Refining a minibinder against a bacterial aspartyl protease

The surface this minibinder covers, on an aspartyl protease from the Terrabacteria group, combines an exposed strand edge, small hydrophobic patches and loops dotted with charges. The binder lays a long loop along the strand and rests two helices on the surrounding surface.

Target sequence: MVEPAVITEDMGKIYTSITVINRADQIRAEDGMIAPEQIRSLTLENVLVDTGATTLCLVPEVISRLGLQLLKEVDVATAKGIGKARIFRDATLIIAGREGTFECLELPGGQNNLLGVIPLEALGLEPDLRSQKLRVLPTESNETYLTILSNKIAL

Starting binder sequence: LFDEDDYYSIFYSESGDGFSRDELRRYIRILAREMRRARRRGNIRRYEAALRVFARFRELLRQ

Predicted structure:
């Protein structure tokens, strides 16, 4: 029996795994206020790399499980127009051995979590649509600029 | 506001109300790059979604 050919609709889409950590918990643990085991952290699968989004976008369940705090409501622009969405306080994002701190945009409706282009650029990660993977850009021996950029983007 | 089509172009204002002119210029450059990439790959849905946001930001910048 000949199985039908499966043509992926995901040509040009990249999915990745990331680790997201409650940054306030990390600070509390560094200060001895909680045990390191109390730091809230999740490894998220099937995160969509979205070069048309600017920031880390997390679904409400993830925000709740990480215990991120509401920071503010902001204007958000999408293909459907301008509306409002909520920003939550800082998550440490770990991907491909790179690390940065970002505010998170709440993305209601149960879609995939999103990793936008600005965090990718801050961490030196480049989408490779041919392989459908993230490519880690090389760092030079004197290059620590990625950490500085990630702090600016979180603001 | 958020559905499957919205995942293509999501930008927020850092101040909370309105987009600053510097934000608009930055986001317009990102969207222009995204539109060129989508056109080269024949991704009509992504091109059109990016174009809608791009046009909105250009209008806001003119104000």
């Amino acid at each position: 029996m000949v199985e039908p050919a499966v043509i992926t609709e995901d040509m040009g889409k990249i999915y990745t795994s990331i680790t997201v950590i409650n940054r306030a918990d990390q600070i509390r643990a560094e200060d001895g206020m909680i045990a390191p085991e109390q730091i809230r952290s999740l490894t998220l699968e099937n995160v969509l790399v979205d070069t048309g989004a600017t920031t880390l976008c997390l679904v409400p369940e993830v925000i709740s499980r990480l215990g991120l705090q509401l920071l503010k409501e902001v204007d958000v622009a999408t293909a459907k127009g301008i509306g409002k969405a909520r920003i939550f306080r800082d998550a440490t994002l770990i991907i491909a051995g790179r690390e940065g701190t970002f505010e998170c945009l709440e993305l209601p409706g149960g879609q995939n979590n999103l990793l936008g282009v600005i965090p990718l650029e801050a961490l030196g990660l480049e989408p490779d649509l041919r392989s459908q993977k993230l490519r880690v850009l090389p760092t030079e021996s004197n290059e620590t600029y990625l950490t500085i950029l990630s702090n600016k983007i979180a603001l | 506001l958020f559905d499957e089509d919205d995942y293509y172009s999501i930008f927020y204002s850092e101040s909370g109300d309105g987009f600053s002119r510097d934000e608009l210029r930055r986001y317009i450059r990102i969207l222009a790059r995204e539109m060129r990439r989508a056109r080269r790959r024949g991704n009509i849905r992504r091109y059109e979604a990016a174009l809608r946001v791009f046009a909105r930001f250009r209008e806001l910048l003119r104000q």

Binder residues 10 to 13 form backbone hydrogen bonds with target G52, T54, D75 and A77. The first helix lies near target T51 and L129, and the second near target A77 to I82. Every structure and outcome here reflects a computed view of the interface, not a laboratory measurement. Each mutant is built from, and compared with, the working design, meaning the best so far.

The first mutant combines Y12->V and A49->K. Binder Y12 rests against target T55, V74, V76 and I87, while binder A49 grazes target A79. When you put both into the binder, predicted affinity falls sharply. No reliable pose emerges, so the smaller side chain cannot be judged apart from the new charge.

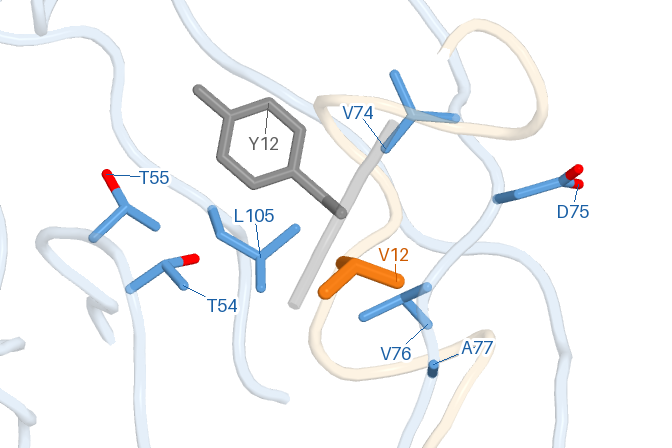
Y12->V overlaid on the earlier pose, with the old side chain gray, the new one orange and target residues, including V74 and V76, blue. Throughout, dashed lines are the polar contacts of just the one model drawn; a bond that most other predictions lack is treated as absent in the text.

Next come F11->W and Y12->A. Binder F11 touches target G52 and T54 and pairs its backbone with A77, while binder Y12 covers the target's V74 patch. This form is predicted to perform far worse than the working design and cannot be placed with confidence. Reshaping adjacent side chains may unsettle the backbone pairing.

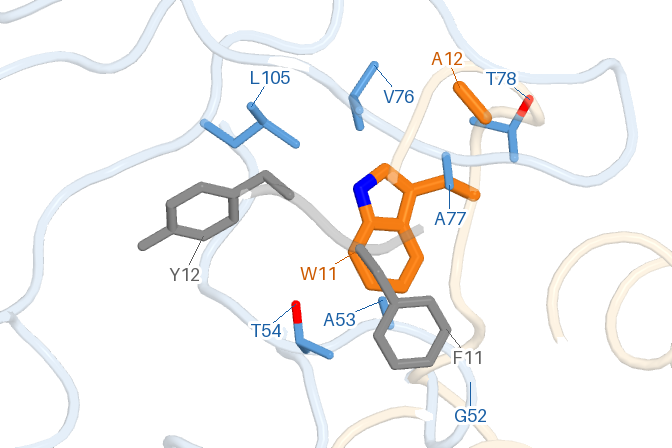
F11->W and Y12->A overlaid on the earlier pose, near target G52, T54 and V76.

F11->L and R37->K alter that same phenylalanine and an arginine lying against target L129. Prediction places the pair far below the working design, with no dependable pose. Position 11 may need its particular ring, although neither replacement is tested alone.

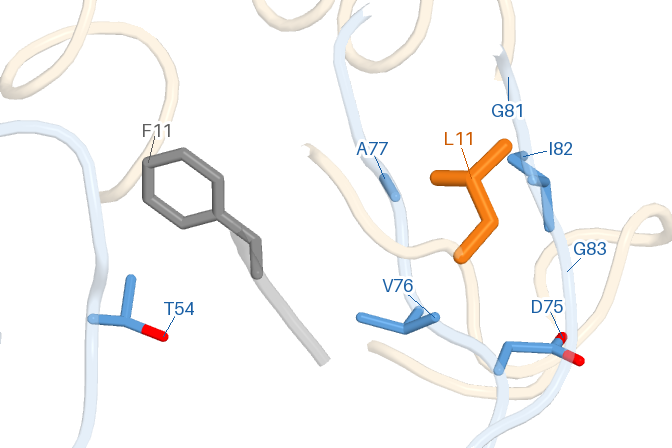
F11->L overlaid on the earlier pose, near target T54, V76 and A77.

D3->N neutralizes the binder's salt bridge partner for target K80, and Y12->F removes a hydroxyl from the ring beside target T55 and V74. Modelled binding comes out much weaker. There is no trustworthy pose to explain why such conservative changes cost so much.

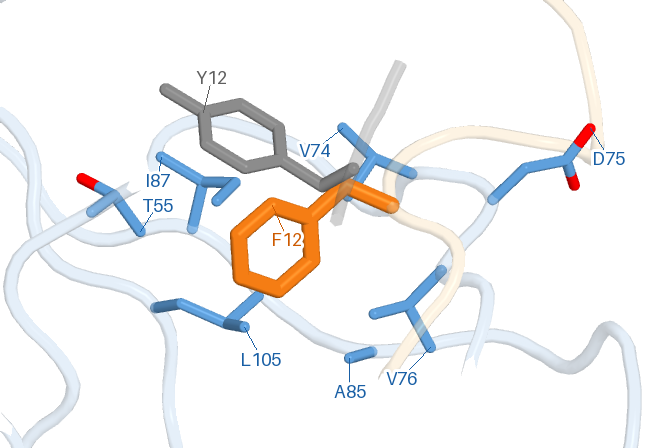
Y12->F overlaid on the earlier pose, near target T55, V74 and I87.

E14->W changes a residue with a backbone hydrogen bond to target K72, and R33->S replaces one that forms a salt bridge with target E121. With these in the binder, expected affinity drops steeply. The pose is uncertain, leaving both the added bulk and the lost charge pair as possible causes.

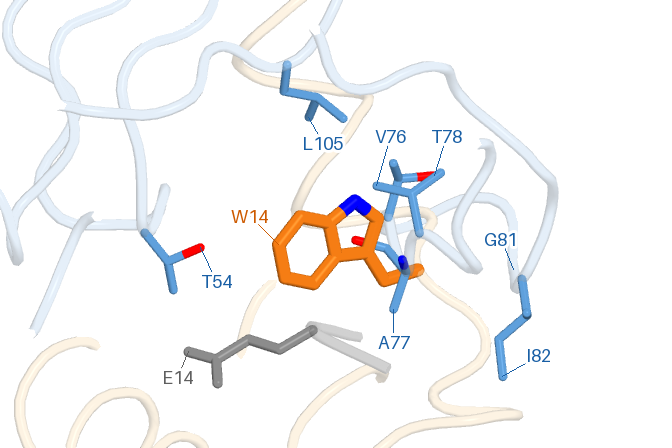
E14->W overlaid on the earlier pose, with target T54, V76 and A77.

E14->W now accompanies F2->Y, at a ring nestled against target T78, L107 and P108. This form also performs far worse in prediction, without a convincing pose. The shared tryptophan is a suspect, but a hydroxyl could also be unwelcome in that largely nonpolar site.

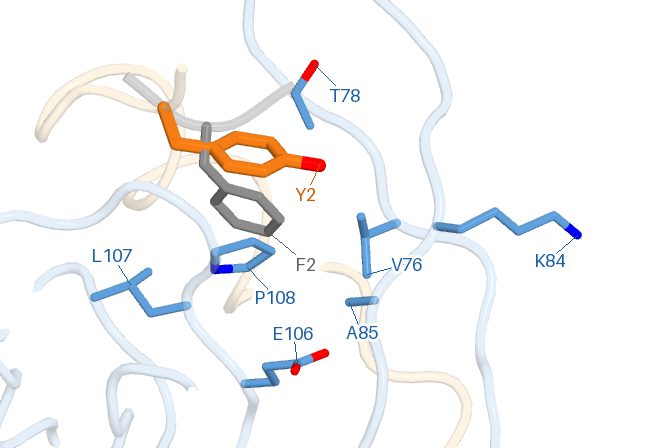
F2->Y beside target T78, L107 and P108.

In D6->S with R56->L, the old aspartate only brushes target K80, and the arginine leans on target I82. Prediction places this mutant above the working design, and both mutations are carried forward. Binder S6 meets target T78, and binder L56 covers target G81 and I82. Binder Y7 also gains contacts with target L107, G110 and Q111. Leucine plausibly suits the nonpolar isoleucine better than arginine does, though either mutation could supply the gain.

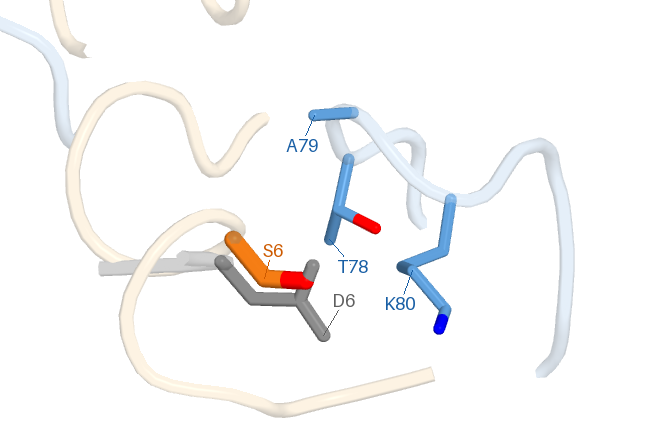
D6->S beside target T78, A79 and K80.

S6->D restores the aspartate at a position now touching target T78, while F57->E replaces a ring resting on target A77. Computed binding comes out weaker. Binder D6 forms a salt bridge with target K80, but binder D3 stops packing there, and binder E57 scarcely reaches target A77. The new charge pair probably cannot repay the lost nonpolar contact.

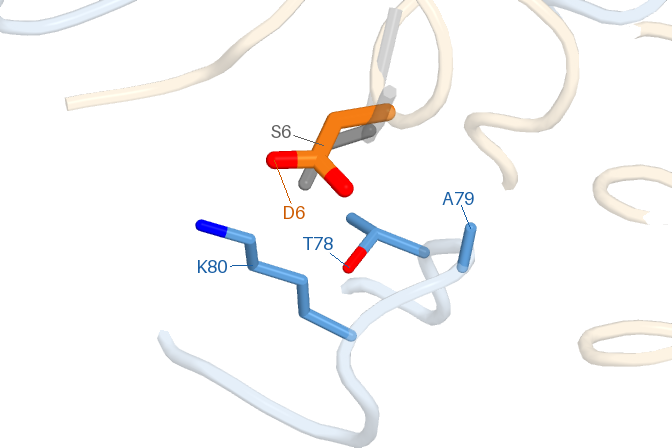
S6->D beside target T78, A79 and K80.

The next pair is Y7->T and G16->I. Binder Y7 contacts target L107 and L114 and hydrogen bonds to the G110 and Q111 backbone, while binder G16 pairs with target D75. When you introduce both, predicted affinity holds, and the working design stays. Binder T7 keeps the leucine contacts, but binder I16 only skims target K72 and E73, and binder positions 16 and 18 lose their bonds to target D75. Those bonds may be dispensable, or offset by a new contact between binder L60 and target I82.

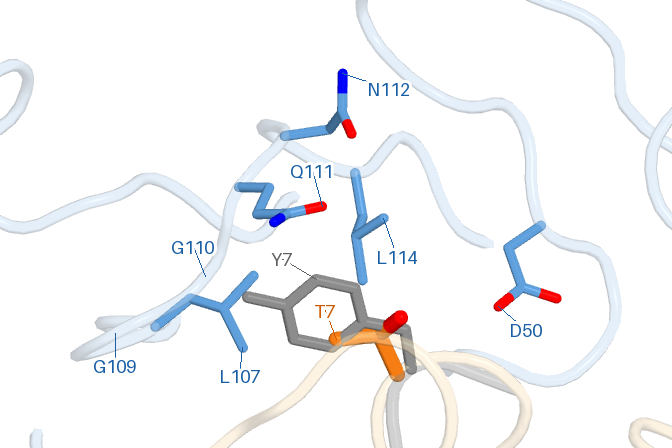
Y7->T beside target L107, G110 and L114.

D3->E lengthens the partner of target K80, and S13->D changes a residue bonded to the backbone of target D75. This form is predicted to perform far worse. The binder shifts, and neither new residue keeps a stable contact. Repulsion between binder D13 and target D75 is a plausible cause.

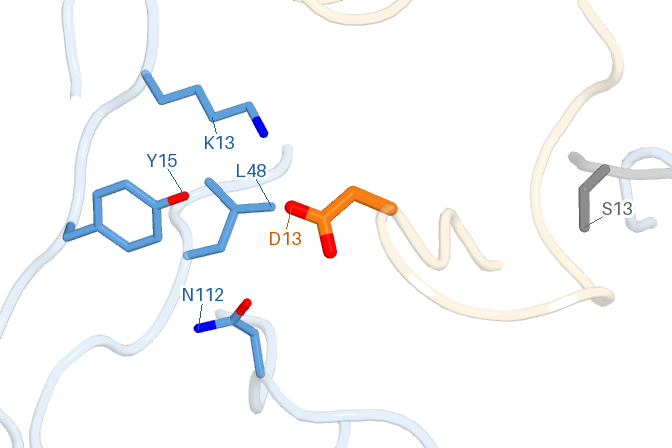
S13->D with the old binder overlaid on the new pose, showing target K13, Y15, L48 and N112.

S9->P and V53->A replace a serine loosely adjoining target G52 and A77 to A79, and a valine seated on target T78. The calculation puts them far below the working design. Binder P9 meets target G52 and A79, but binder A53 hardly reaches target T78, which also loses its packing with binder F2 and S6. Uncovering that threonine, perhaps along with proline's backbone restriction, likely accounts for the drop.

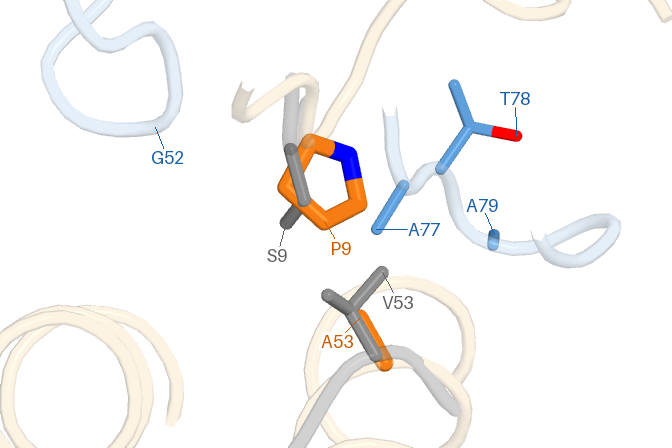
S9->P and V53->A beside target G52, T78 and A79.

Y7->Q replaces the ring against target L107, G110 and L114, and R41->A trims an arginine in faint contact with target M11, G12 and L129. Predicted binding comes out stronger, so both join the working design. Binder Q7 makes only light contacts, while binder A41 settles against target M11. Binder R37 reaches target T51, and binder R46 bonds to the backbone of target G12. Closer seating of the helices may explain the gain, even though binder E34 approaches the like charge of target D50.

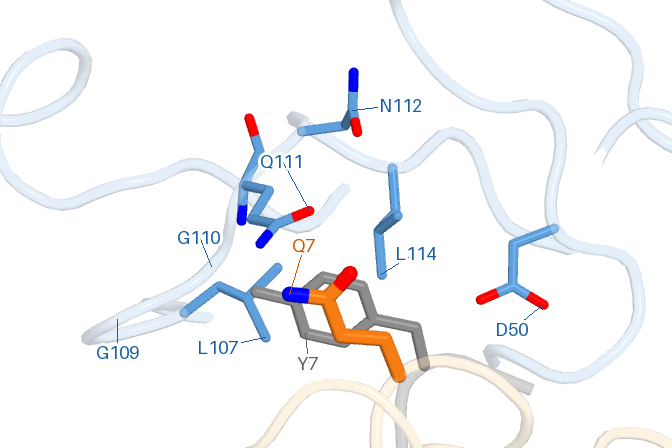
Y7->Q beside target L107, G110 and Q111.

Y8->F and Y27->M change a tyrosine at the fringe of target D50, G52 and A53 and another lying on target T54. When you put them in, computed affinity falls sharply. No reliable pose is available to show which tyrosine matters.

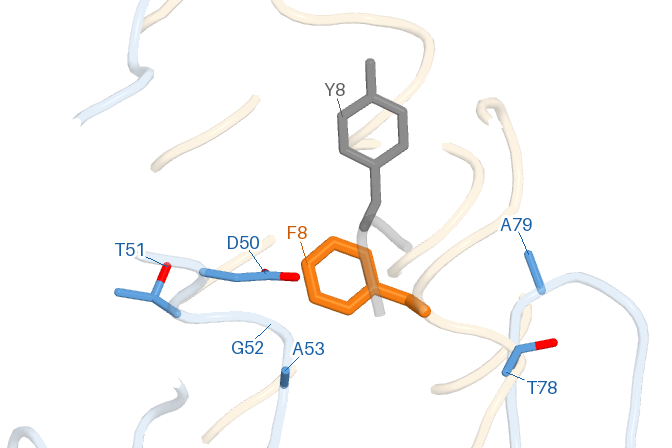
Y8->F overlaid on the earlier pose, near target D50, G52 and A53.

S9->T and A49->L enlarge two residues that graze target A79. This form is expected to perform worse than the working design. Both new residues engage that alanine, but binder S6 leaves target T78 and binder R46 loses its bond to target G12. Extra bulk here may displace more useful contacts.

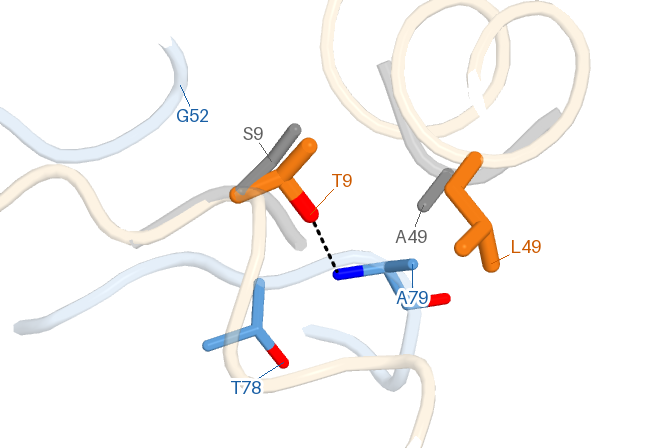
S9->T and A49->L beside target G52, T78 and A79.

R26->E reverses a charge with no lasting target contact, and R37->H changes the arginine against target T51. Prediction places the mutant below the working design. Binder H37 touches target L129 instead. Losing the arginine's reach, or making the binder more negative, could be responsible.

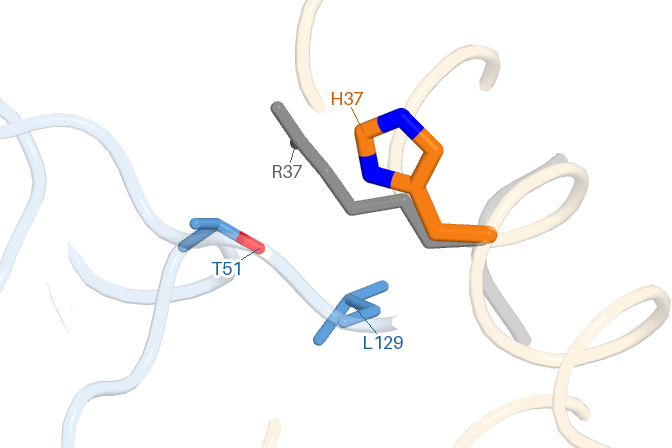
R37->H beside target T51 and L129.

R33->A removes a side chain now free of the target, while E34->W replaces a glutamate that hydrogen bonds to target T51 near D50. Modelled binding comes out about equal, and neither is kept. Binder W34 spreads across target D50 to G52, V117, P127 and L129, but binder I10 loses its backbone bond to target G52. Added packing and lost hydrogen bonds may cancel.

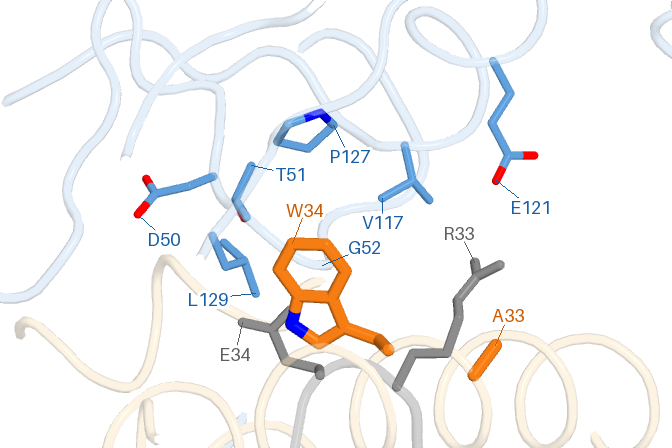
E34->W and R33->A with target T51, V117, E121 and L129.

Y12->V is now paired with R40->E. The tyrosine contacts target T54, T55, V74 and I87, and the arginine has no persistent target partner. When you put these into the binder, predicted affinity rises, and both are kept. Binder V12 fits against target V74, V76 and L105, with a backbone hydrogen bond to T54, and binder R45 gains a salt bridge to target E9. Valine favors an extended backbone and seems suited to this hydrophobic patch. Its earlier poor showing may therefore reflect A49->K or the different surrounding sequence.

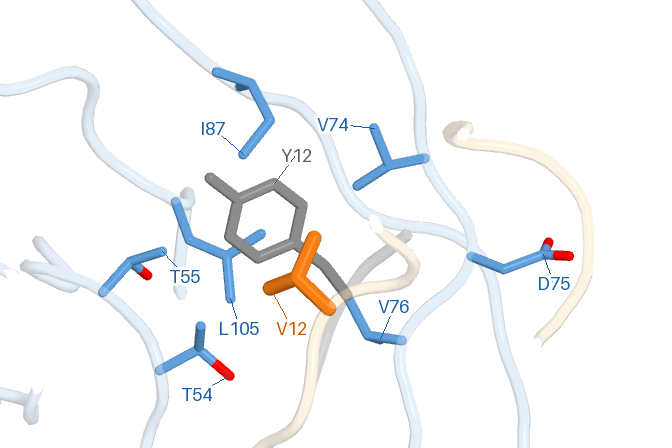
Y12->V beside target T54, V74, V76 and L105.

This last mutant is the best design overall, carrying D6->S, Y7->Q, Y12->V, R40->E, R41->A and R56->L. It is predicted to bind far better than the start, with a confidently modelled interface.

Final binder sequence: LFDEDSQYSIFVSESGDGFSRDELRRYIRILAREMRRAREAGNIRRYEAALRVFALFRELLRQ

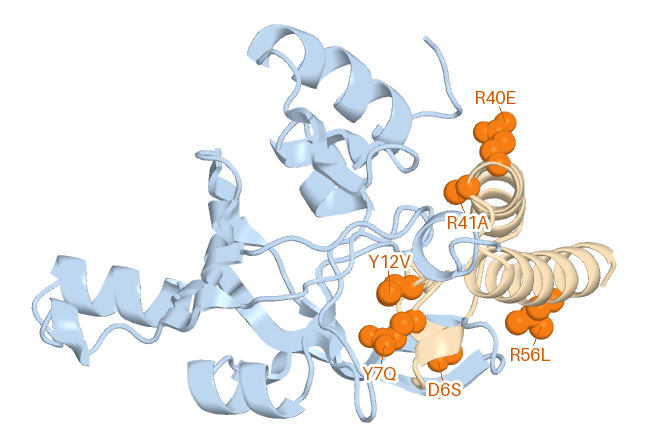
The final complex, with the target pale blue, the binder pale orange and side chains that differ from the start as orange spheres.

The predictions favor a binder whose residues 10 to 13 keep their backbone bonds to target G52, T54, D75 and A77, with isoleucine at 10, phenylalanine at 11, a compact hydrophobic residue such as valine at 12 and a small neutral one at 13. Around this core, they favor nonpolar binder side chains at 2, 19, 53, 56 and 57 covering target A77, T78 and I82, and an aspartate at binder position 3 facing target K80. Elsewhere on the binder, they favor serine at 6, small residues at 9, 41 and 49, and arginines at 37, 45 and 46, while position 7 needs no ring.

The predictions disfavor an acid at binder position 13 or 57, tryptophan at 14, proline at 9, extra bulk against target A79, and changes that uncover target T78. Because the mutations come in pairs, each preference is an inference, but added contacts appear to help little when they cost the backbone pairing or packing already in place.